Biochemist: The target is a HicB-like antitoxin domain-containing protein from the Microgenomates group, possibly just one domain of it.

Its sequence: MKIHHYTAIFQNEPEGGYTVVIPALKGCVTYGETIEKAVLAGREAIESYLGSLAKDDEEIPPDVSFVSTIDVPEISPSVSYA

The starting minibinder, 65 residues long: DHPYLEIFKSLPQRVLFNIVEILAKVYREQGGRLPSRLQQALEELIEFAEEHDPEILEFIEEQFA

The two are predicted to dock like this:
């Protein structure tokens, strides 16, 4: 059995819940009310998206995404005087 | 200001149909509404479809009826 791995980004919505974005799959977005539901929705969206690519004989994009943190020093914003 | 529009221009039509289906499923599950980020995606997809793809526009109208 072959497993496809895709990085997912979860973003809070003002209404609550999470939007799910899959960077390797352009336009693949979905939503869940809880993180658990968002993960399930993301899996379904990925499977559906990949299915549509396969029907068009398109190559499956590899996941070249990853998430990390980058530490930066405290930044003083510029002050504009008009 | 249109984070999705250029993406939609680059995608095959069947993938666009699939994106409509994903958005429509969320719409139904949320009682006839979309969260803000998905609402923006739908609005930009409608804008794309009005200009470039009447079949996608018709499908959007069917799915969100």
């Amino acid at each position: 059995m072959k497993i496809h791995h895709y990085t997912a980004i979860f973003q809070n919505e003002p209404e609550g819940g999470y939007t799910v974005v899959i960077p390797a799959l352009k336009g693949c977005v979905t939503y869940g009310e809880t993180i658990e539901k968002a993960v399930l929705a993301g899996r379904e969206a990925i499977e559906s998206y990949l299915g549509s690519l396969a029907k068009d004989d398109e190559e499956i994009p590899p996941d070249v995404s990853f998430v990390s943190t980058i530490d930066v020093p405290e930044i003083s914003p510029s002050v504009s005087y008009a | 200001d249109h984070p999705y529009l250029e993406i939609f221009k680059s995608l095959p039509q069947r993938v666009l149909f699939n994106i409509v289906e994903i958005l429509a499923k969320v719409y139904r599950e949320q009682g006839g509404r979309l969260p803000s980020r998905l609402q923006q995606a739908l609005e930009e997809l409608i804008e794309f479809a009005e200009e470039h793809d009447p079949e996608i526009l018709e499908f959007i109208e069917e799915q969100f009826a």

Where does the binder sit?

Structural biologist: Its second and third helices cover target strands around Val29 and Tyr31, the Lys26–Gly27 loop, and a helical face from Glu44 to Asp56. All structures and outcomes here are computed, so they are plausible but unconfirmed by measurement.

Biochemist: For the first step, tell me whether I7T+L11Q affects binding.

Structural biologist: It seems to: predicted binding weakens. Binder Ile7 and Leu11 both rest against target Lys26. Thr7 stays there, but Gln11 hydrogen-bonds to target Tyr49 instead, perhaps a poor trade for nonpolar cover over the lysine.

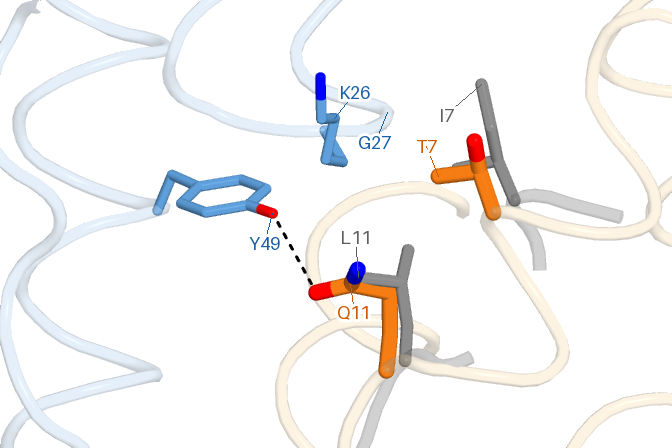
I7T+L11Q near target Lys26, Gly27 and Tyr49, with old side chains gray, new ones orange and target residues blue. Each close-up shows one of several predicted models, with close polar atoms joined by dashes; some don't hold up in repeat predictions, and the text doesn't count them.

Biochemist: Does Y4F+L38F make a weaker binder?

Structural biologist: Yes, far weaker in the model, with no reliable placement. Binder Tyr4 and Leu38 originally meet target Val29, and Leu38 also meets Thr30. A ring at 38 may fit badly, though the lost hydroxyl could matter too.

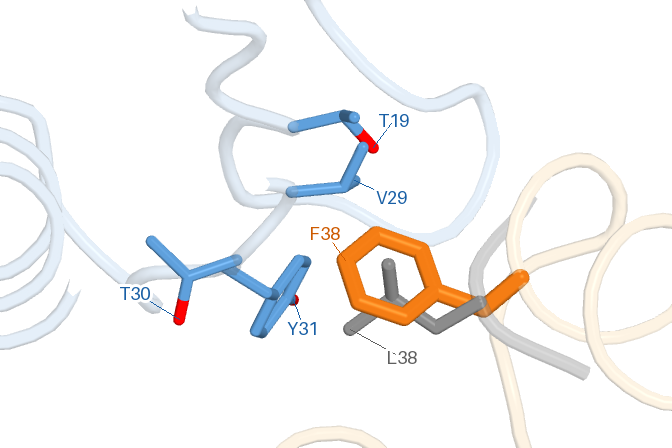
L38F beside target Thr19, Val29, Thr30 and Tyr31.

Biochemist: Tighter or looser after Y4W+L5I?

Structural biologist: Neither, by prediction. Binder Trp4 touches target Val29 as tyrosine does, and position 5 makes no lasting contact either way. The starting design remains the current lead.

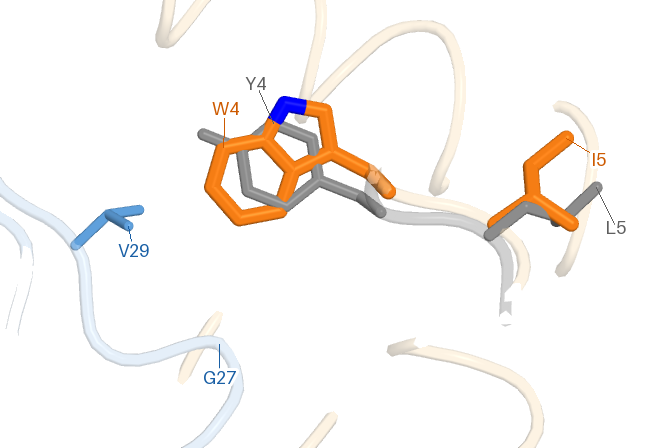
Y4W+L5I with target Gly27 and Val29.

Biochemist: Is binding impaired by P3I+E61K?

Structural biologist: No, it's predicted to be preserved. Neither position, in a loop and the fourth helix, engages the target. Binder Leu38 picks up target Thr19 without evident benefit, and neither mutation is kept.

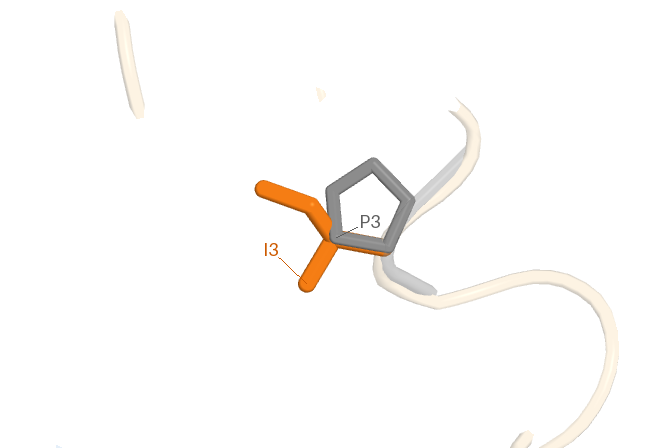
P3I, with no target residue near enough to draw.

Biochemist: Tell me whether I19H+K25R affects binding.

Structural biologist: It seems to: modelled binding weakens sharply, and the binder's position becomes uncertain. In the current lead, Ile19 lies against target Gly27 and Lys25 pairs with target Glu44. Arginine keeps the charge, so I suspect the polar histidine, placed where glycine allows close packing against the backbone.

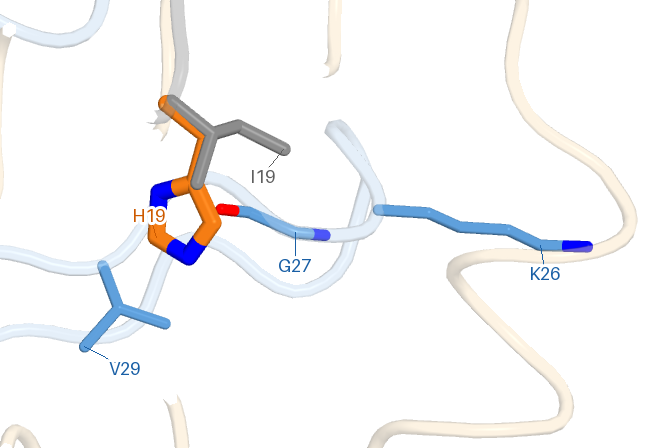
I19H near target Lys26, Gly27 and Val29.

Biochemist: Might L11Y+I19D make a weaker binder?

Structural biologist: Yes, a much weaker one is predicted, with no dependable complex. The mutations replace aliphatic side chains covering target Lys26 and Gly27. Burying aspartate there is probably costly, though the tyrosine may contribute.

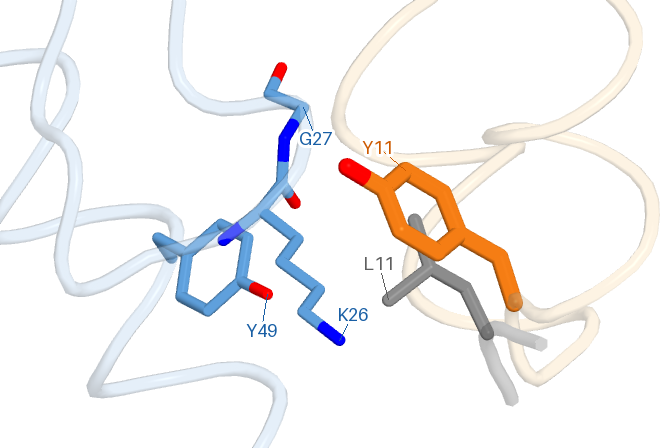
L11Y near target Lys26, Gly27 and Tyr49.

Biochemist: Tighter or looser after R14N+I56V?

Structural biologist: Neither, really, in the model. Binder Arg14 lies along target Ser52 and Lys55 and forms a salt bridge with Asp56. Asn14 holds only Asp56, with a hydrogen bond, suggesting the charge is dispensable. Binder position 56 is off the interface.

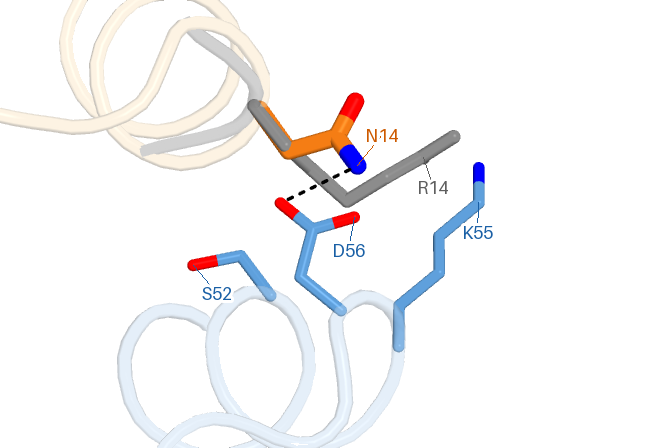
R14N beside target Ser52, Lys55 and Asp56.

Biochemist: Is binding impaired by N18E+L38S?

Structural biologist: Yes, severely, by prediction, and no convincing arrangement emerges. Binder Asn18 normally hydrogen-bonds to target Ser48, while Leu38 covers target Val29 and Thr30. Either the added charge or the lost hydrophobic bulk could be responsible.

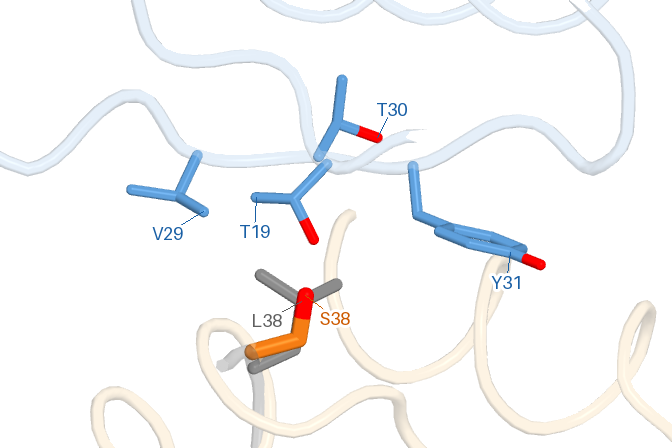
L38S beside target Thr19, Val29, Thr30 and Tyr31.

Biochemist: Does P12N+R14T affect binding?

Structural biologist: It doesn't appear to in the model. Binder Asn12 replaces proline's packing against target Glu58 with hydrogen bonds to Asp56 and Glu58, and binder Thr14 trades the Asp56 salt bridge for a hydrogen bond. Competition from water may limit their value. The current lead is still the starting design.

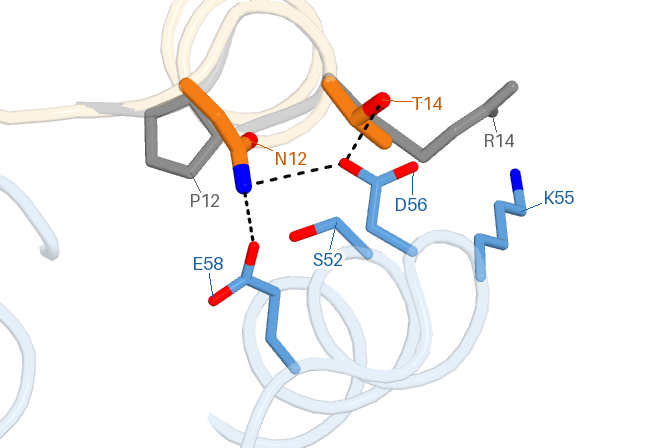
P12N+R14T with target Ser52, Lys55, Asp56 and Glu58.

Biochemist: Tighter or looser after D1S+A41M?

Structural biologist: Tighter, as computed. In the binder's third helix, Ala41 has no steady partner, whereas Met41 reaches target Gly27 and Val29. Position 1 stays out of contact, so the longer nonpolar side chain is the likely cause. Both mutations enter the current lead.

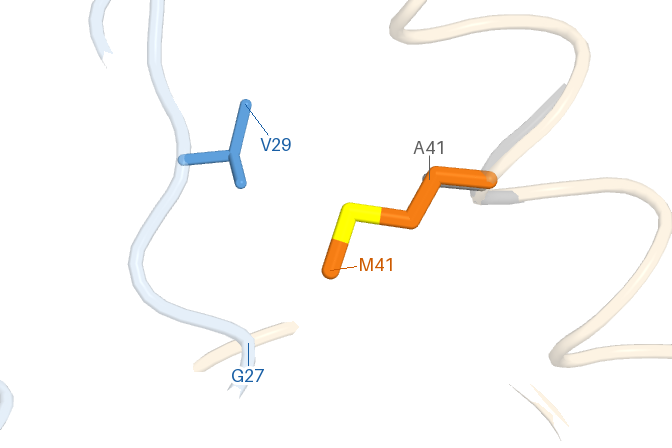
A41M beside target Gly27 and Val29.

Biochemist: Is binding impaired by adding R14N+E61R?

Structural biologist: No, predicted binding is preserved. Binder Asn14 again hydrogen-bonds to target Asp56, and Arg61 makes no stable contact. Binder Val15 and Asn18 gain target Ser52, while Leu11 leaves target Lys26. This step isn't carried forward.

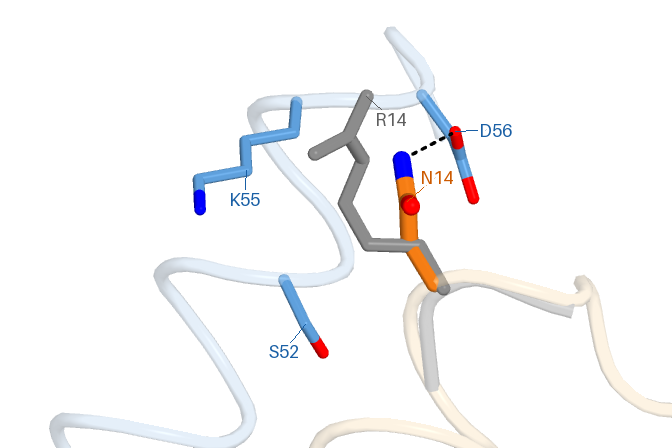
R14N with target Ser52, Lys55 and Asp56.

Biochemist: Tell me whether I19S+R37D affects binding.

Structural biologist: It seems to: predicted binding weakens greatly. Binder Ser19 only grazes target Gly27. Binder Arg37 lies across target Gln11, Glu13 and Thr19, pairing with the glutamate, whereas Asp37 puts a negative charge beside it. Lost packing and repulsion could both hurt.

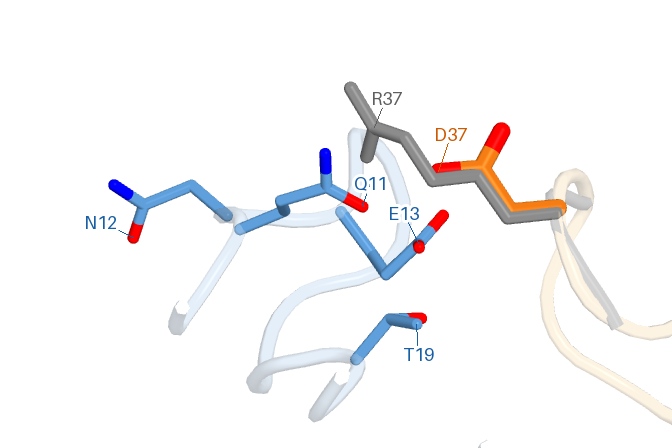
R37D near target Gln11, Asn12, Glu13 and Thr19.

Biochemist: Would L11E+V26W make a weaker binder?

Structural biologist: Yes, far weaker by prediction, with no trustworthy bound structure. Binder Leu11 normally leans on target Lys26, and Val26 on target Tyr31. Tryptophan may be too large, and glutamate may replace leucine poorly despite the nearby lysine.

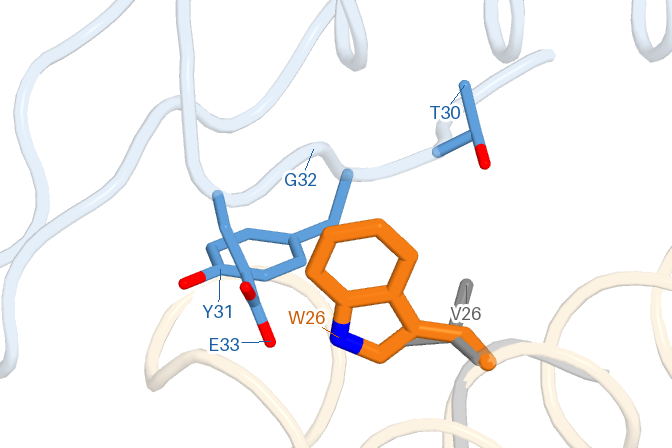
V26W laid onto the earlier design's pose, with target Thr30, Tyr31, Gly32 and Glu33.

Biochemist: Tighter or looser after R14N+E29R?

Structural biologist: Tighter, in the model. Binder Glu29 has no steady contact, but Arg29 joins Lys25 in pairing with target Glu44, although binder Gln30 loses its hydrogen bond to target Glu33. Asn14 bonds to target Asp56 as in the earlier neutral steps, so Arg29 probably supplies the gain. Both mutations join the current lead.

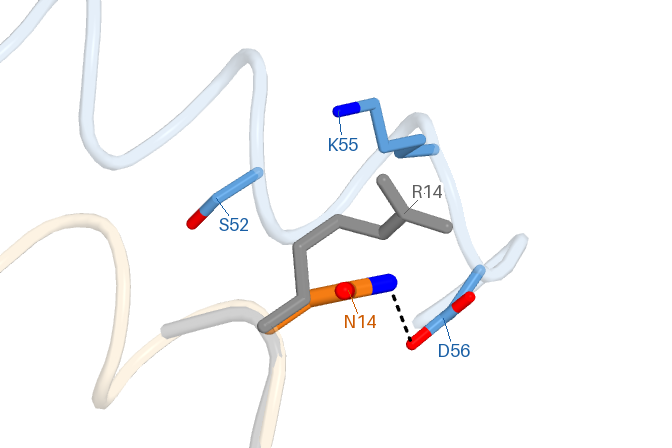
R14N near target Ser52, Lys55 and Asp56.

Biochemist: Is binding impaired by L23F+R37M?

Structural biologist: Not at all; it's predicted to be enhanced. Binder Phe23 reaches target Val29, which leucine doesn't. Met37 gives up arginine's contacts, including the target Glu13 salt bridge, to settle on target Val21 and Val29. Binder Ile19 gains target Tyr49, while Ser36 loses a hydrogen bond to target Glu15. Hydrophobic burial seems to outweigh the polar losses, and both mutations are kept.

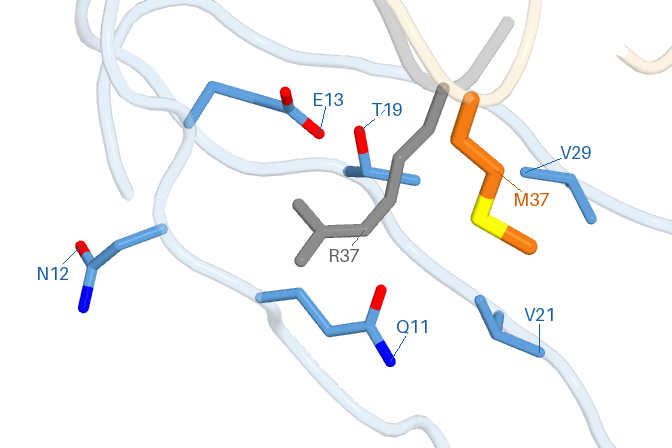
R37M with target Gln11, Glu13, Thr19, Val21 and Val29.

Biochemist: Tell me whether F23Y+L38F affects binding.

Structural biologist: It seems to: computed binding falls steeply. Binder Tyr23 adds a hydrogen bond to the target's Gly27 backbone, and Phe38 retains leucine's partners. But binder Ile22, Met37 and Met41 lose target Thr30, Val29 and Gly27, respectively, suggesting that extra bulk disrupts the cluster.

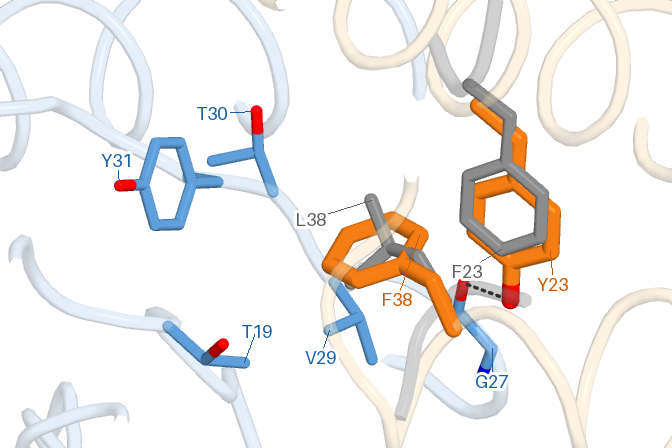
F23Y+L38F with target Gly27, Val29, Thr30 and Tyr31.

Biochemist: Does N14Y+I19V make a weaker binder?

Structural biologist: Yes, weaker by prediction. Binder Tyr14 spreads over target Ser52, Leu53 and Asp56 and hydrogen-bonds to Glu58, but the shorter Val19 keeps only target Gly27, losing Tyr49. That loss may outweigh the tyrosine's added contacts.

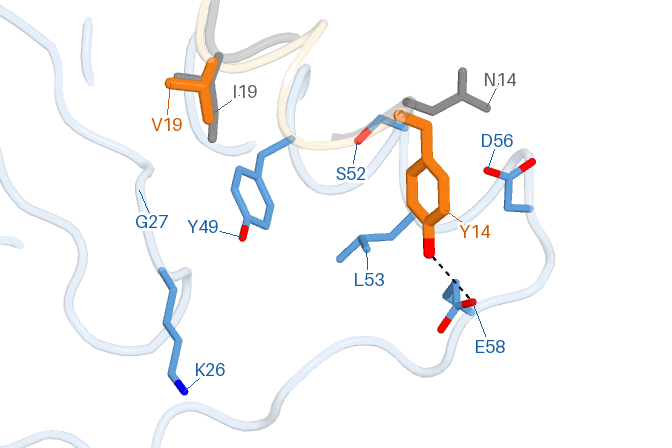
N14Y+I19V with target Gly27, Tyr49, Ser52, Leu53, Asp56 and Glu58.

Biochemist: Tighter or looser after V26N+R29E?

Structural biologist: Looser, as modelled. Binder Asn26 hydrogen-bonds to target Thr30 and the Tyr31 backbone, where valine simply packs, but Glu29 forfeits the salt bridge to target Glu44. Binder Asn18 and Ile19 also lose target Tyr49. The new bonds apparently don't compensate.

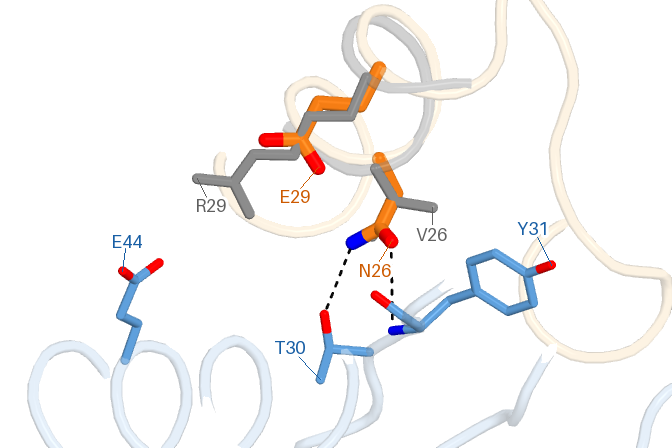
V26N+R29E with target Thr30, Tyr31 and Glu44.

Biochemist: Which design is best overall?

Structural biologist: The one carrying D1S+R14N+L23F+E29R+R37M+A41M, predicted to bind far better than the start, with a confidently modelled interface.

Its sequence: SHPYLEIFKSLPQNVLFNIVEIFAKVYRRQGGRLPSMLQQMLEELIEFAEEHDPEILEFIEEQFA

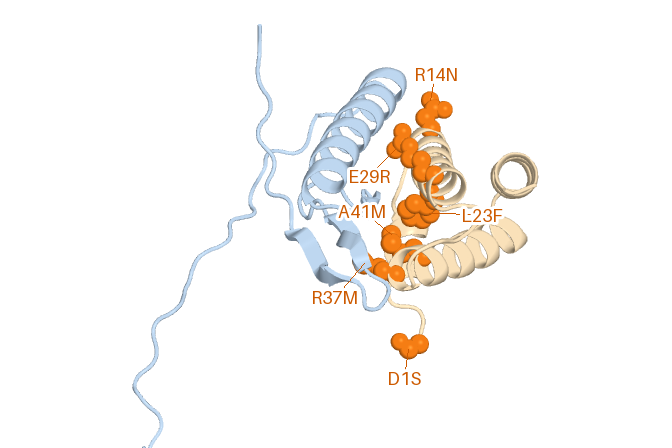
The final complex, with the target pale blue, the binder pale orange and the changed side chains as orange spheres.

Biochemist: So what does this target want from a binder?

Structural biologist: The predictions favor close nonpolar packing around target Val21, Gly27, Val29 and Tyr49, supplied by binder Ile19, Phe23, Met37, Leu38 and Met41. Aliphatic side chains at binder positions 7, 11, 15, 22 and 26 extend that surface. They also favor positive charges at 25 and 29 facing target Glu44, and retaining Asn18 against target Ser48. Position 14 accepts arginine, asparagine or threonine.

They disfavor polar or smaller residues at 19, serine or phenylalanine at 38, acids facing target Glu13 or Glu44, and the replacements tried for binder Leu11 and Val26. Because the mutations come in pairs, these individual preferences are inferences. Extra hydrogen bonds seem a poor bargain here when they cost snug packing.